Biochemist: The target is a peptidase M1 alanyl aminopeptidase C-terminal domain-containing protein from Pentapetalae, with this sequence: MSNIPGNVENVRNLLSHPAFDLRNPNKVYSLIGGFCGSPVNFHAKDGSGYKFVGEIVMQLDQINPQVASRMVSAFSRWRRCDETRQNLAKAQLEKILSANGLSENVFEIASKSLAA

The starting design is a 66-residue minibinder: LRRHVRRLRADLNAMSDAEVVDTIVSLHGLAGEHDQGLNPEVDPSLRAEIADLISAGFAVLKRPAQ

In silico complex, binder last:
Amino acid sequence: MSNIPGNVENVRNLLSHPAFDLRNPNKVYSLIGGFCGSPVNFHAKDGSGYKFVGEIVMQLDQINPQVASRMVSAFSRWRRCDETRQNLAKAQLEKILSANGLSENVFEIASKSLAA
Amino acid sequence: LRRHVRRLRADLNAMSDAEVVDTIVSLHGLAGEHDQGLNPEVDPSLRAEIADLISAGFAVLKRPAQ
């Protein structure tokens, strides 16, 4: 059941909607920031929220690395999570760092998040 | 802010798809700020109204314009 506002499916559909401008930083910050601020969605036990944000970070990195780096900062407090979520969030940071063509902006934030 | 949220609710069915998308995006941002403790202007009652309005907005986008 996915009727919770701001779930992955609904946010993904908005990102692909013709009326949404992915190149407008304020719209991206509002939509993705809202998702990251929803514990039931971002911190879902199965890691689907972390996986989704990781995908969006890598997509945005090809459009506007500054925006992408701000979004990856959602992972910066990953050590404050329980052990299961720590492992899931850490895996996404490692996946991001392994991406070919990763911007310096995203690399810096992601690597700092892992080192902390 | 409460009056603004309630005005958006009243206008929702008259909005274009572009306006509904912008409304959902803005409300989603406000909900996230509240959930992170970053916006004290959004109390628990208003947060609930925002969630309901977000759900209503998604319902409008999923229905054919008829």
């Amino acid at each position: 059941m996915s009727n919770i506002p701001g779930n992955v499916e609904n946010v993904r559909n908005l990102l692909s909607h013709p009326a949404f401008d992915l190149r407008n930083p304020n719209k991206v910050y509002s939509l993705i920031g809202g998702f990251c601020g929803s514990p039931v969605n971002f911190h879902a036990k199965d890691g689907s929220g972390y996986k989704f944000v990781g995908e969006i970070v890598m997509q945005l990195d090809q459009i506007n690395p500054q925006v992408a780096s701000r979004m990856v900062s959602a992972f910066s407090r990953w050590r404050r999570c329980d052990e299961t979520r720590q492992n899931l969030a850490k895996a996404q940071l490692e996946k991001i760092l392994s991406a070919n063509g990763l911007s310096e902006n995203v690399f810096e934030i992601a690597s700092k998040s892992l080192a902390a | 802010l409460r009056r603004h949220v309630r005005r958006l609710r009243a206008d929702l069915n008259a909005m274009s798809d572009a306006e509904v998308v912008d409304t959902i995006v803005s409300l989603h941002g406000l909900a996230g700020e509240h959930d992170q403790g970053l916006n004290p202007e959004v109390d628990p009652s208003l947060r609930a109204e925002i969630a309901d309005l977000i759900s209503a907005g998604f319902a409008v986008l999923k229905r054919p314009a008829q």

Where does it sit?

Structural biologist: On a patch of helices and loops that includes the target's hydrophobic L14, F20 and L31, along with P5, N10, H17, K27 and several glycines. The binder presents its second helix, supported by its third. All structures and binding effects here come from computation, not experiment.

Biochemist: What does D to Q at position 22 of the binder do?

Structural biologist: Predicted binding is unchanged. D22, on the second helix, forms a salt bridge with the target's K27. Glutamine instead hydrogen-bonds to that lysine and to the backbone of target A19, which may compensate. Only improvements are carried forward, so the starting design remains the baseline.

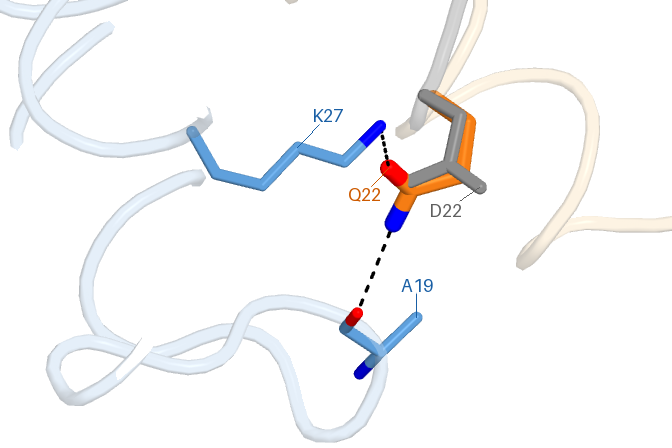
D to Q at position 22, with the old side chain gray, the new one orange, and target A19 and K27 blue. The close-ups each come from a single predicted structure, whose polar contacts are dashed; the text goes by what most predictions agree on, which may be fewer bonds.

Biochemist: And Q to R at position 36?

Structural biologist: That is predicted to be harmless, without a gain. Either side chain lies against target G37, and the binder's A51 now meets target P5, to little effect.

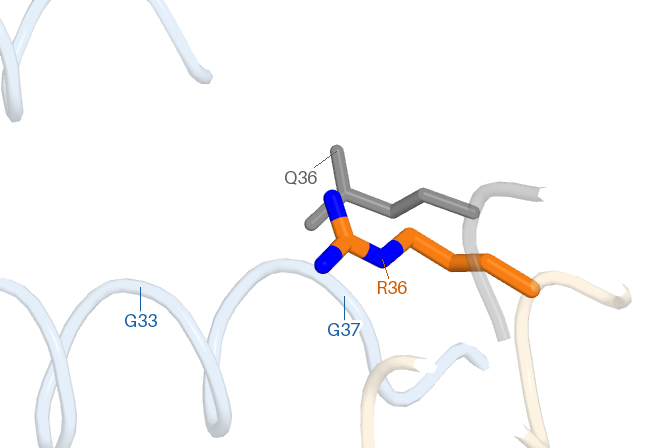
Q to R at position 36, with target G33 and G37.

Biochemist: What about A to G at position 51?

Structural biologist: The substitution is computed to be neutral. A51, on the third helix, only grazes target P5, so there may be little to lose. The mutant cannot be placed reliably on the target, however, so its contacts are uncertain.

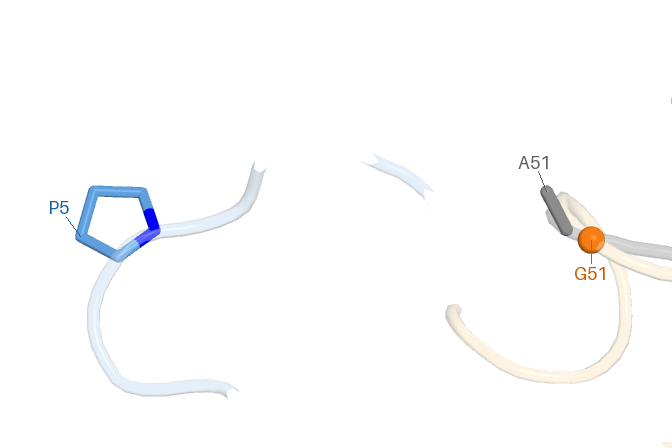
A to G at position 51, with target P5.

Biochemist: How does V to L at position 21 fare?

Structural biologist: It is expected to reduce affinity. V21 nestles among the target's L14, H17, A19 and F20. Leucine is also hydrophobic but reaches farther and may not fit. That is an inference, since the mutant has no dependable bound arrangement.

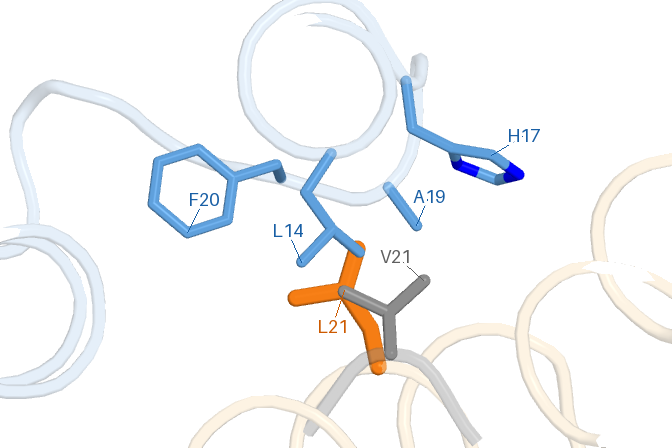
V to L at position 21, with target L14, H17, A19 and F20.

Biochemist: And H to K at position 28?

Structural biologist: This is predicted to be harmful. H28 rests against target G6, L31, G34 and F35. The mutant's placement is uncertain, but such a nonpolar patch would plausibly offer little to offset burying a charge.

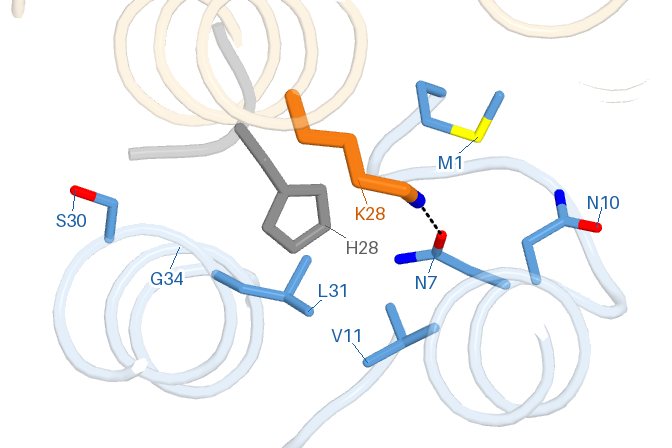
H to K at position 28, with target residues including V11, L31 and G34.

Biochemist: What happens with D to P at position 22?

Structural biologist: Predicted binding stays about the same. The salt bridge disappears, and proline only brushes target K27. Together with the glutamine mutant, this suggests that the charge pair contributes little.

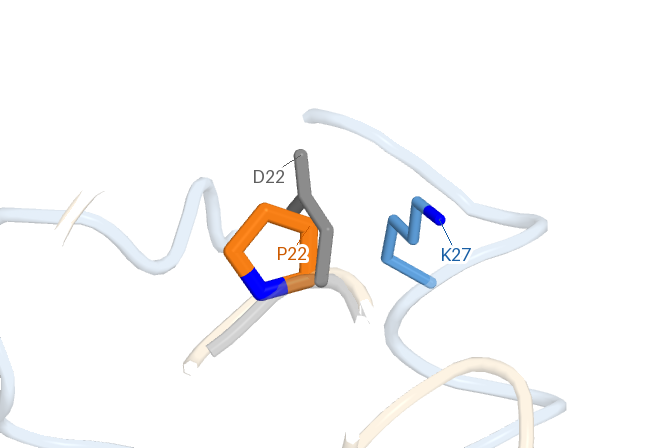
D to P at position 22, with target K27.

Biochemist: And A to R at position 56?

Structural biologist: It is predicted to be harmless. Neither residue makes lasting contact with the target from this third-helix position, so the added bulk and charge probably lie in solvent.

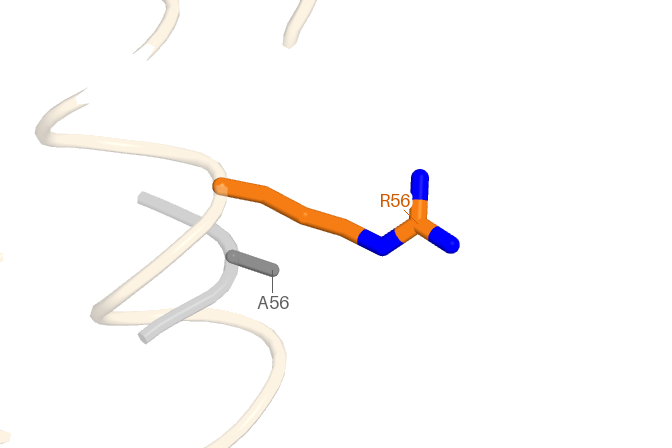
A to R at position 56, with no target residue near enough to show.

Biochemist: What does Q to S at position 36 give?

Structural biologist: No appreciable change in affinity is expected. The shorter serine loses the contact with target G37, and the binder's I54 also comes away from target P5. Neither contact seems essential here.

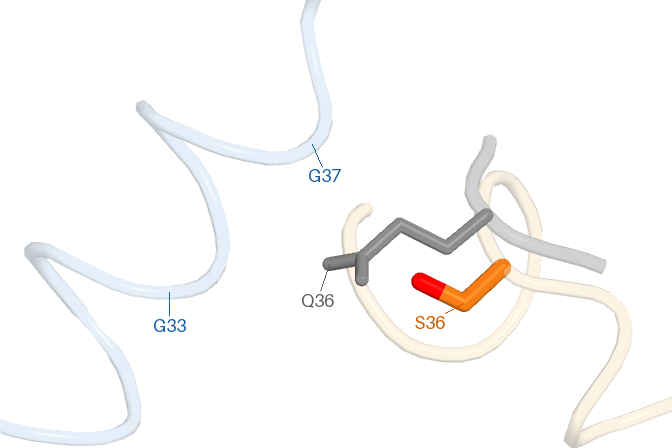
Q to S at position 36, with target G33 and G37.

Biochemist: How about F to Y at position 58?

Structural biologist: The modelled interface improves greatly, and this mutant becomes the baseline. Both rings sit against target N10 and L14 from the third helix, so the contacts alone do not explain the gain. Tyrosine may suit this mixed surface by keeping a ring beside the leucine while offering a hydroxyl to polar groups nearby.

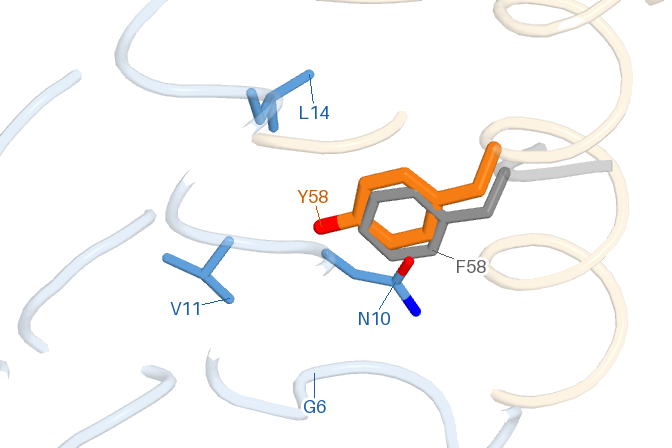
F to Y at position 58, with target G6, N10, V11 and L14.

Biochemist: With Y58 in place, what does H to T at position 28 do?

Structural biologist: Predicted binding is improved, and T28 joins the baseline. In the Y58 design, histidine leans only on target L31, whereas threonine meets both L31 and G34. The binder's G29 gains a backbone-to-backbone hydrogen bond with target S30, and its D17 settles against target H17. The smaller side chain probably lets the second helix sit more snugly.

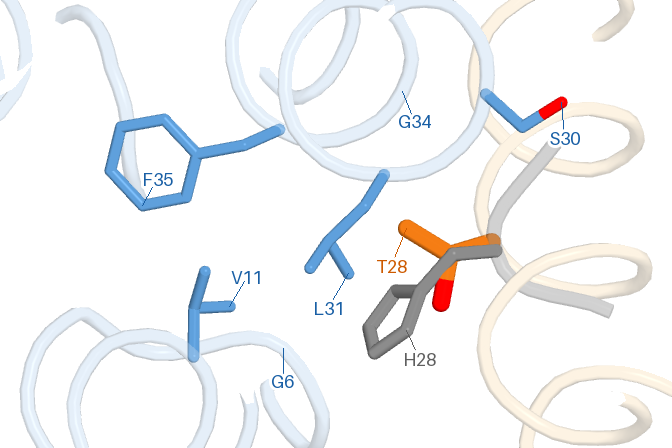
H to T at position 28, with target residues including S30, L31 and G34.

Biochemist: And L to A at position 27?

Structural biologist: That is computed to be unfavorable. Neither residue steadily touches the target, yet the hydrogen bond between binder G29 and target S30 is lost. Leucine may support the binder's own fold and so hold this stretch of helix in position.

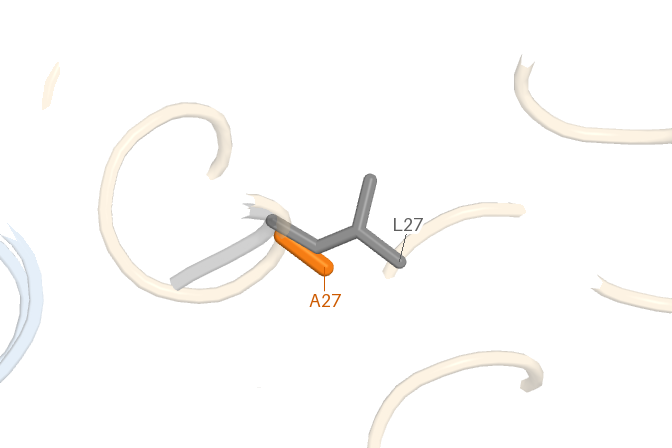
L to A at position 27, with no target residue near enough to show.

Biochemist: What about I to W at position 54?

Structural biologist: The modelled interface deteriorates sharply. I54, on the third helix, lies against target P5, and tryptophan reaches both P5 and G6. Its broad, rigid ring may be too bulky beside this loop, even though it touches more of it.

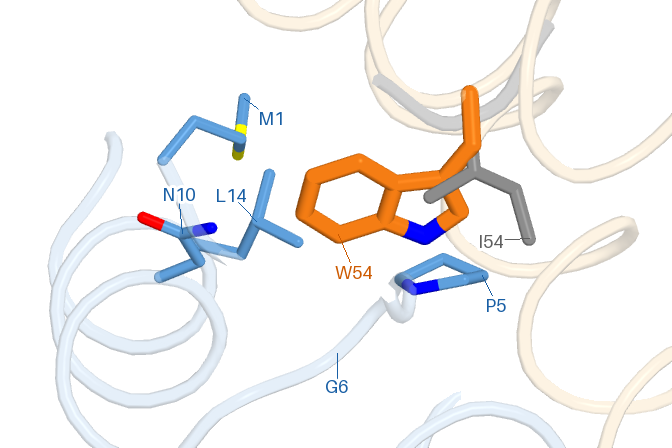
I to W at position 54, with target residues including P5, G6 and N10.

Biochemist: And A to I at position 18?

Structural biologist: Predicted binding is essentially unchanged. Alanine scarcely reaches target A19, while isoleucine rests against it. This extra hydrophobic contact early in the second helix appears to add little, and the baseline keeps A18.

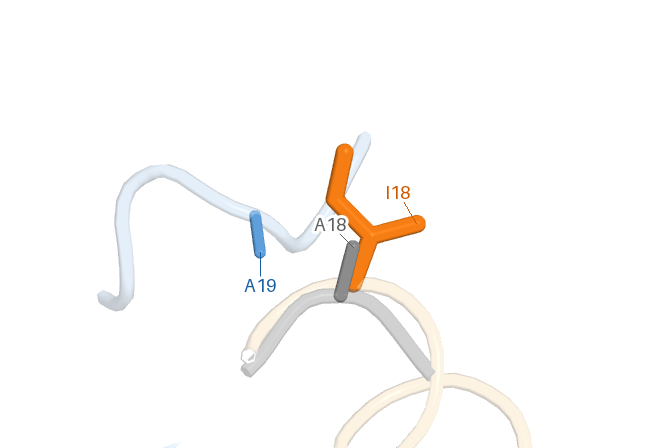
A to I at position 18, with target A19.

Biochemist: How does T to F at position 28 fare?

Structural biologist: It is expected to reduce affinity greatly. The ring keeps target L31 and G34 and adds I4, G6 and V11, while binder Y58 gains a hydrogen bond to the backbone of target P5. But the binder's D17, V21 and G29 lose their respective contacts with target H17, L14 and S30. The ring seems to wedge the second helix out of its seat.

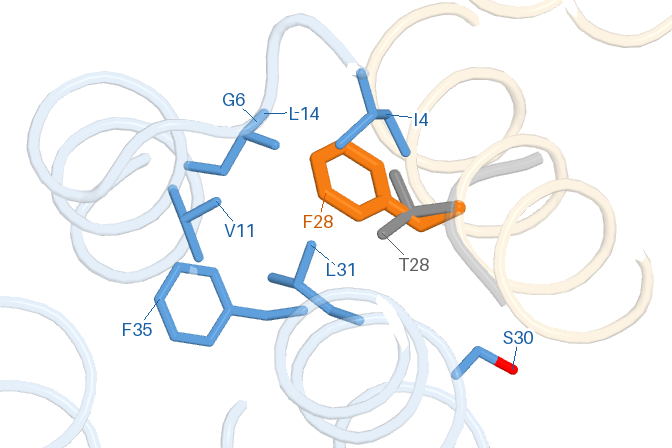
T to F at position 28, with target residues including I4, G6, V11 and L31.

Biochemist: What does V to Y at position 21 do?

Structural biologist: It is predicted to be very harmful. Valine's fit among target L14, H17, A19 and F20 gives way to a complex too uncertain to interpret. As with leucine, the likely problem is too much side chain for a small hollow.

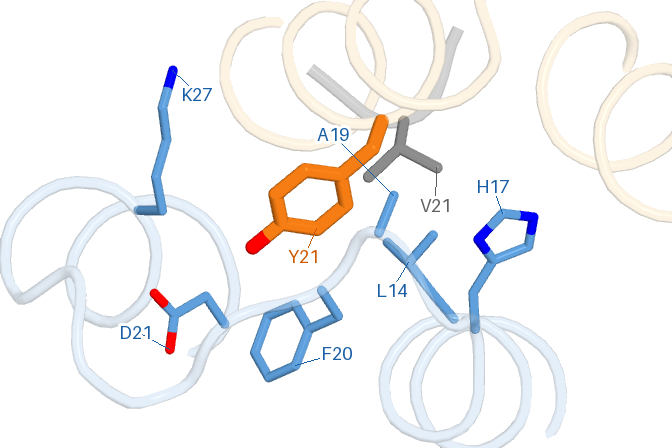
V to Y at position 21, with target residues including L14, H17, A19 and F20.

Biochemist: And V to A at position 25?

Structural biologist: This is computed to be neutral, so V25 stays. Valine presses against target F20, K27 and L31, whereas alanine only skims them, along with L14 and S30. Meanwhile binder D22 comes to rest on target K27, and Y58 hydrogen-bonds to the backbone of target N10, possibly offsetting the looser packing.

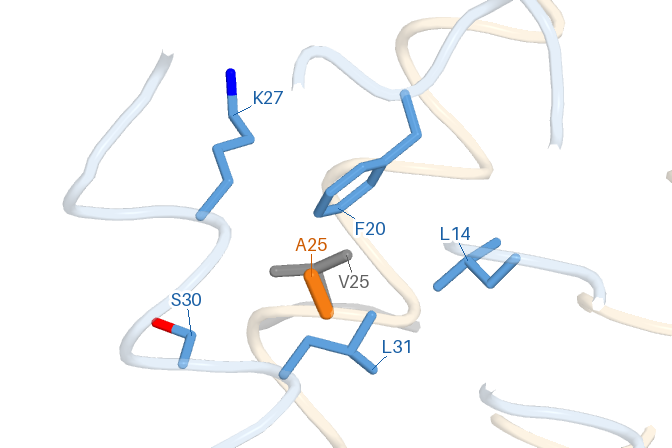
V to A at position 25, with target L14, F20, K27, S30 and L31.

Biochemist: What about T to Y at position 28?

Structural biologist: Predicted binding is reduced. Tyrosine retains target L31 and G34, reaches I4 and hydrogen-bonds to the backbone of P5. However, the binder's D17, V25 and G29 part from target H17, L31 and S30, respectively. A large ring again seems to displace the helix, though the new hydrogen bond may make it less costly than phenylalanine.

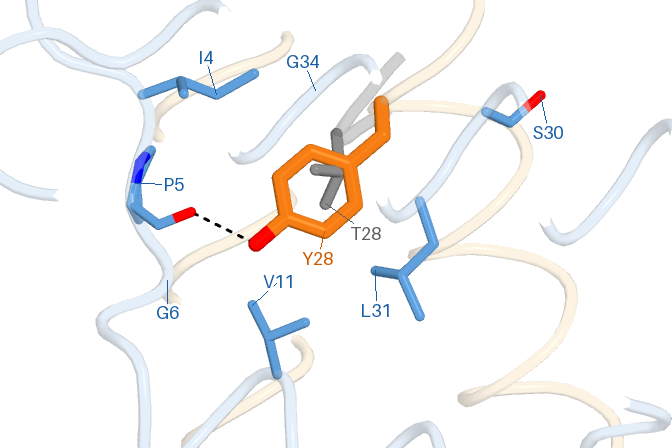
T to Y at position 28, with target residues including I4, P5, L31 and G34.

Biochemist: And P to R at position 64?

Structural biologist: It is predicted to be helpful, and R64 enters the baseline. Neither residue has a stable target contact, so the contacts offer no explanation. Proline lacks the backbone NH that helices use for hydrogen bonding, and replacing it may steady the end of the third helix, although the added charge could also matter.

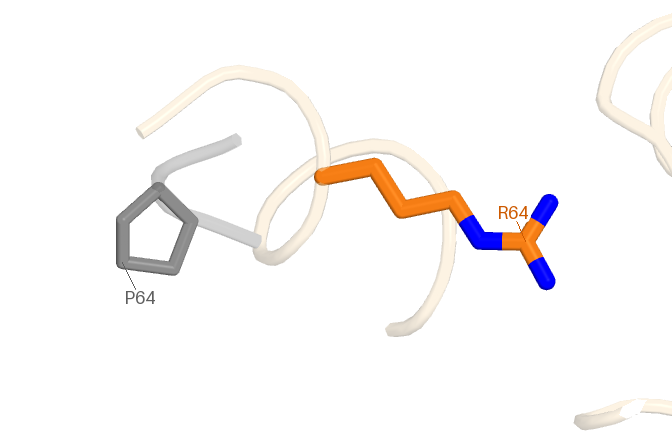
P to R at position 64, with the old binder overlaid on the new pose and no target residue near enough to show.

Biochemist: What does N to D at position 13 do?

Structural biologist: It is predicted to be harmless but brings no gain, so N13 stays. Neither residue engages the target steadily from the first helix, which may be why the added charge matters little.

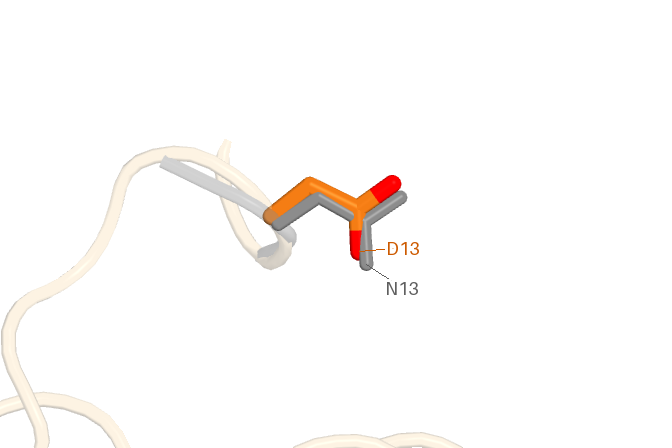
N to D at position 13, with no target residue near enough to show.

Biochemist: Which design comes out best overall?

Structural biologist: The one combining F to Y at position 58, H to T at position 28 and P to R at position 64. Its interface is modelled with confidence, and its predicted binding is far better than at the start. Its sequence is: LRRHVRRLRADLNAMSDAEVVDTIVSLTGLAGEHDQGLNPEVDPSLRAEIADLISAGYAVLKRRAQ

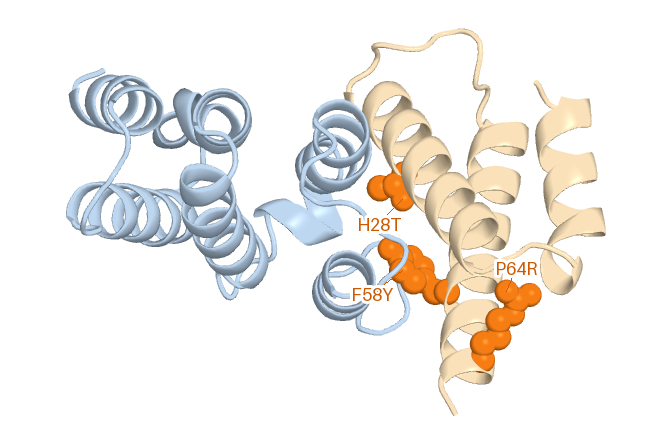
The final complex, with the target pale blue, the binder pale orange and the side chains that differ from the start as orange spheres.

Biochemist: So what does this target want from a binder?

Structural biologist: The predictions favor a closely seated second helix with compact side chains. That means valine at 21 among target L14, H17, A19 and F20, and threonine at 28 against target L31 and G34, with the binder's G29 backbone bonded to target S30. Binder I24 and V25 fill in the hydrophobic face, though alanine is tolerated at 25. On the third helix, they favor tyrosine at 58 against target N10 and L14, and isoleucine over tryptophan at 54 beside target P5.

Away from the contacts, they prefer leucine to alanine at binder position 27 and arginine to proline at 64, while the interface positions 18, 22 and 36 look permissive. They argue against enlarging 21 or putting lysine or a large aromatic ring at 28. Extra contacts appear to be a poor trade when they unseat the rest of the helix.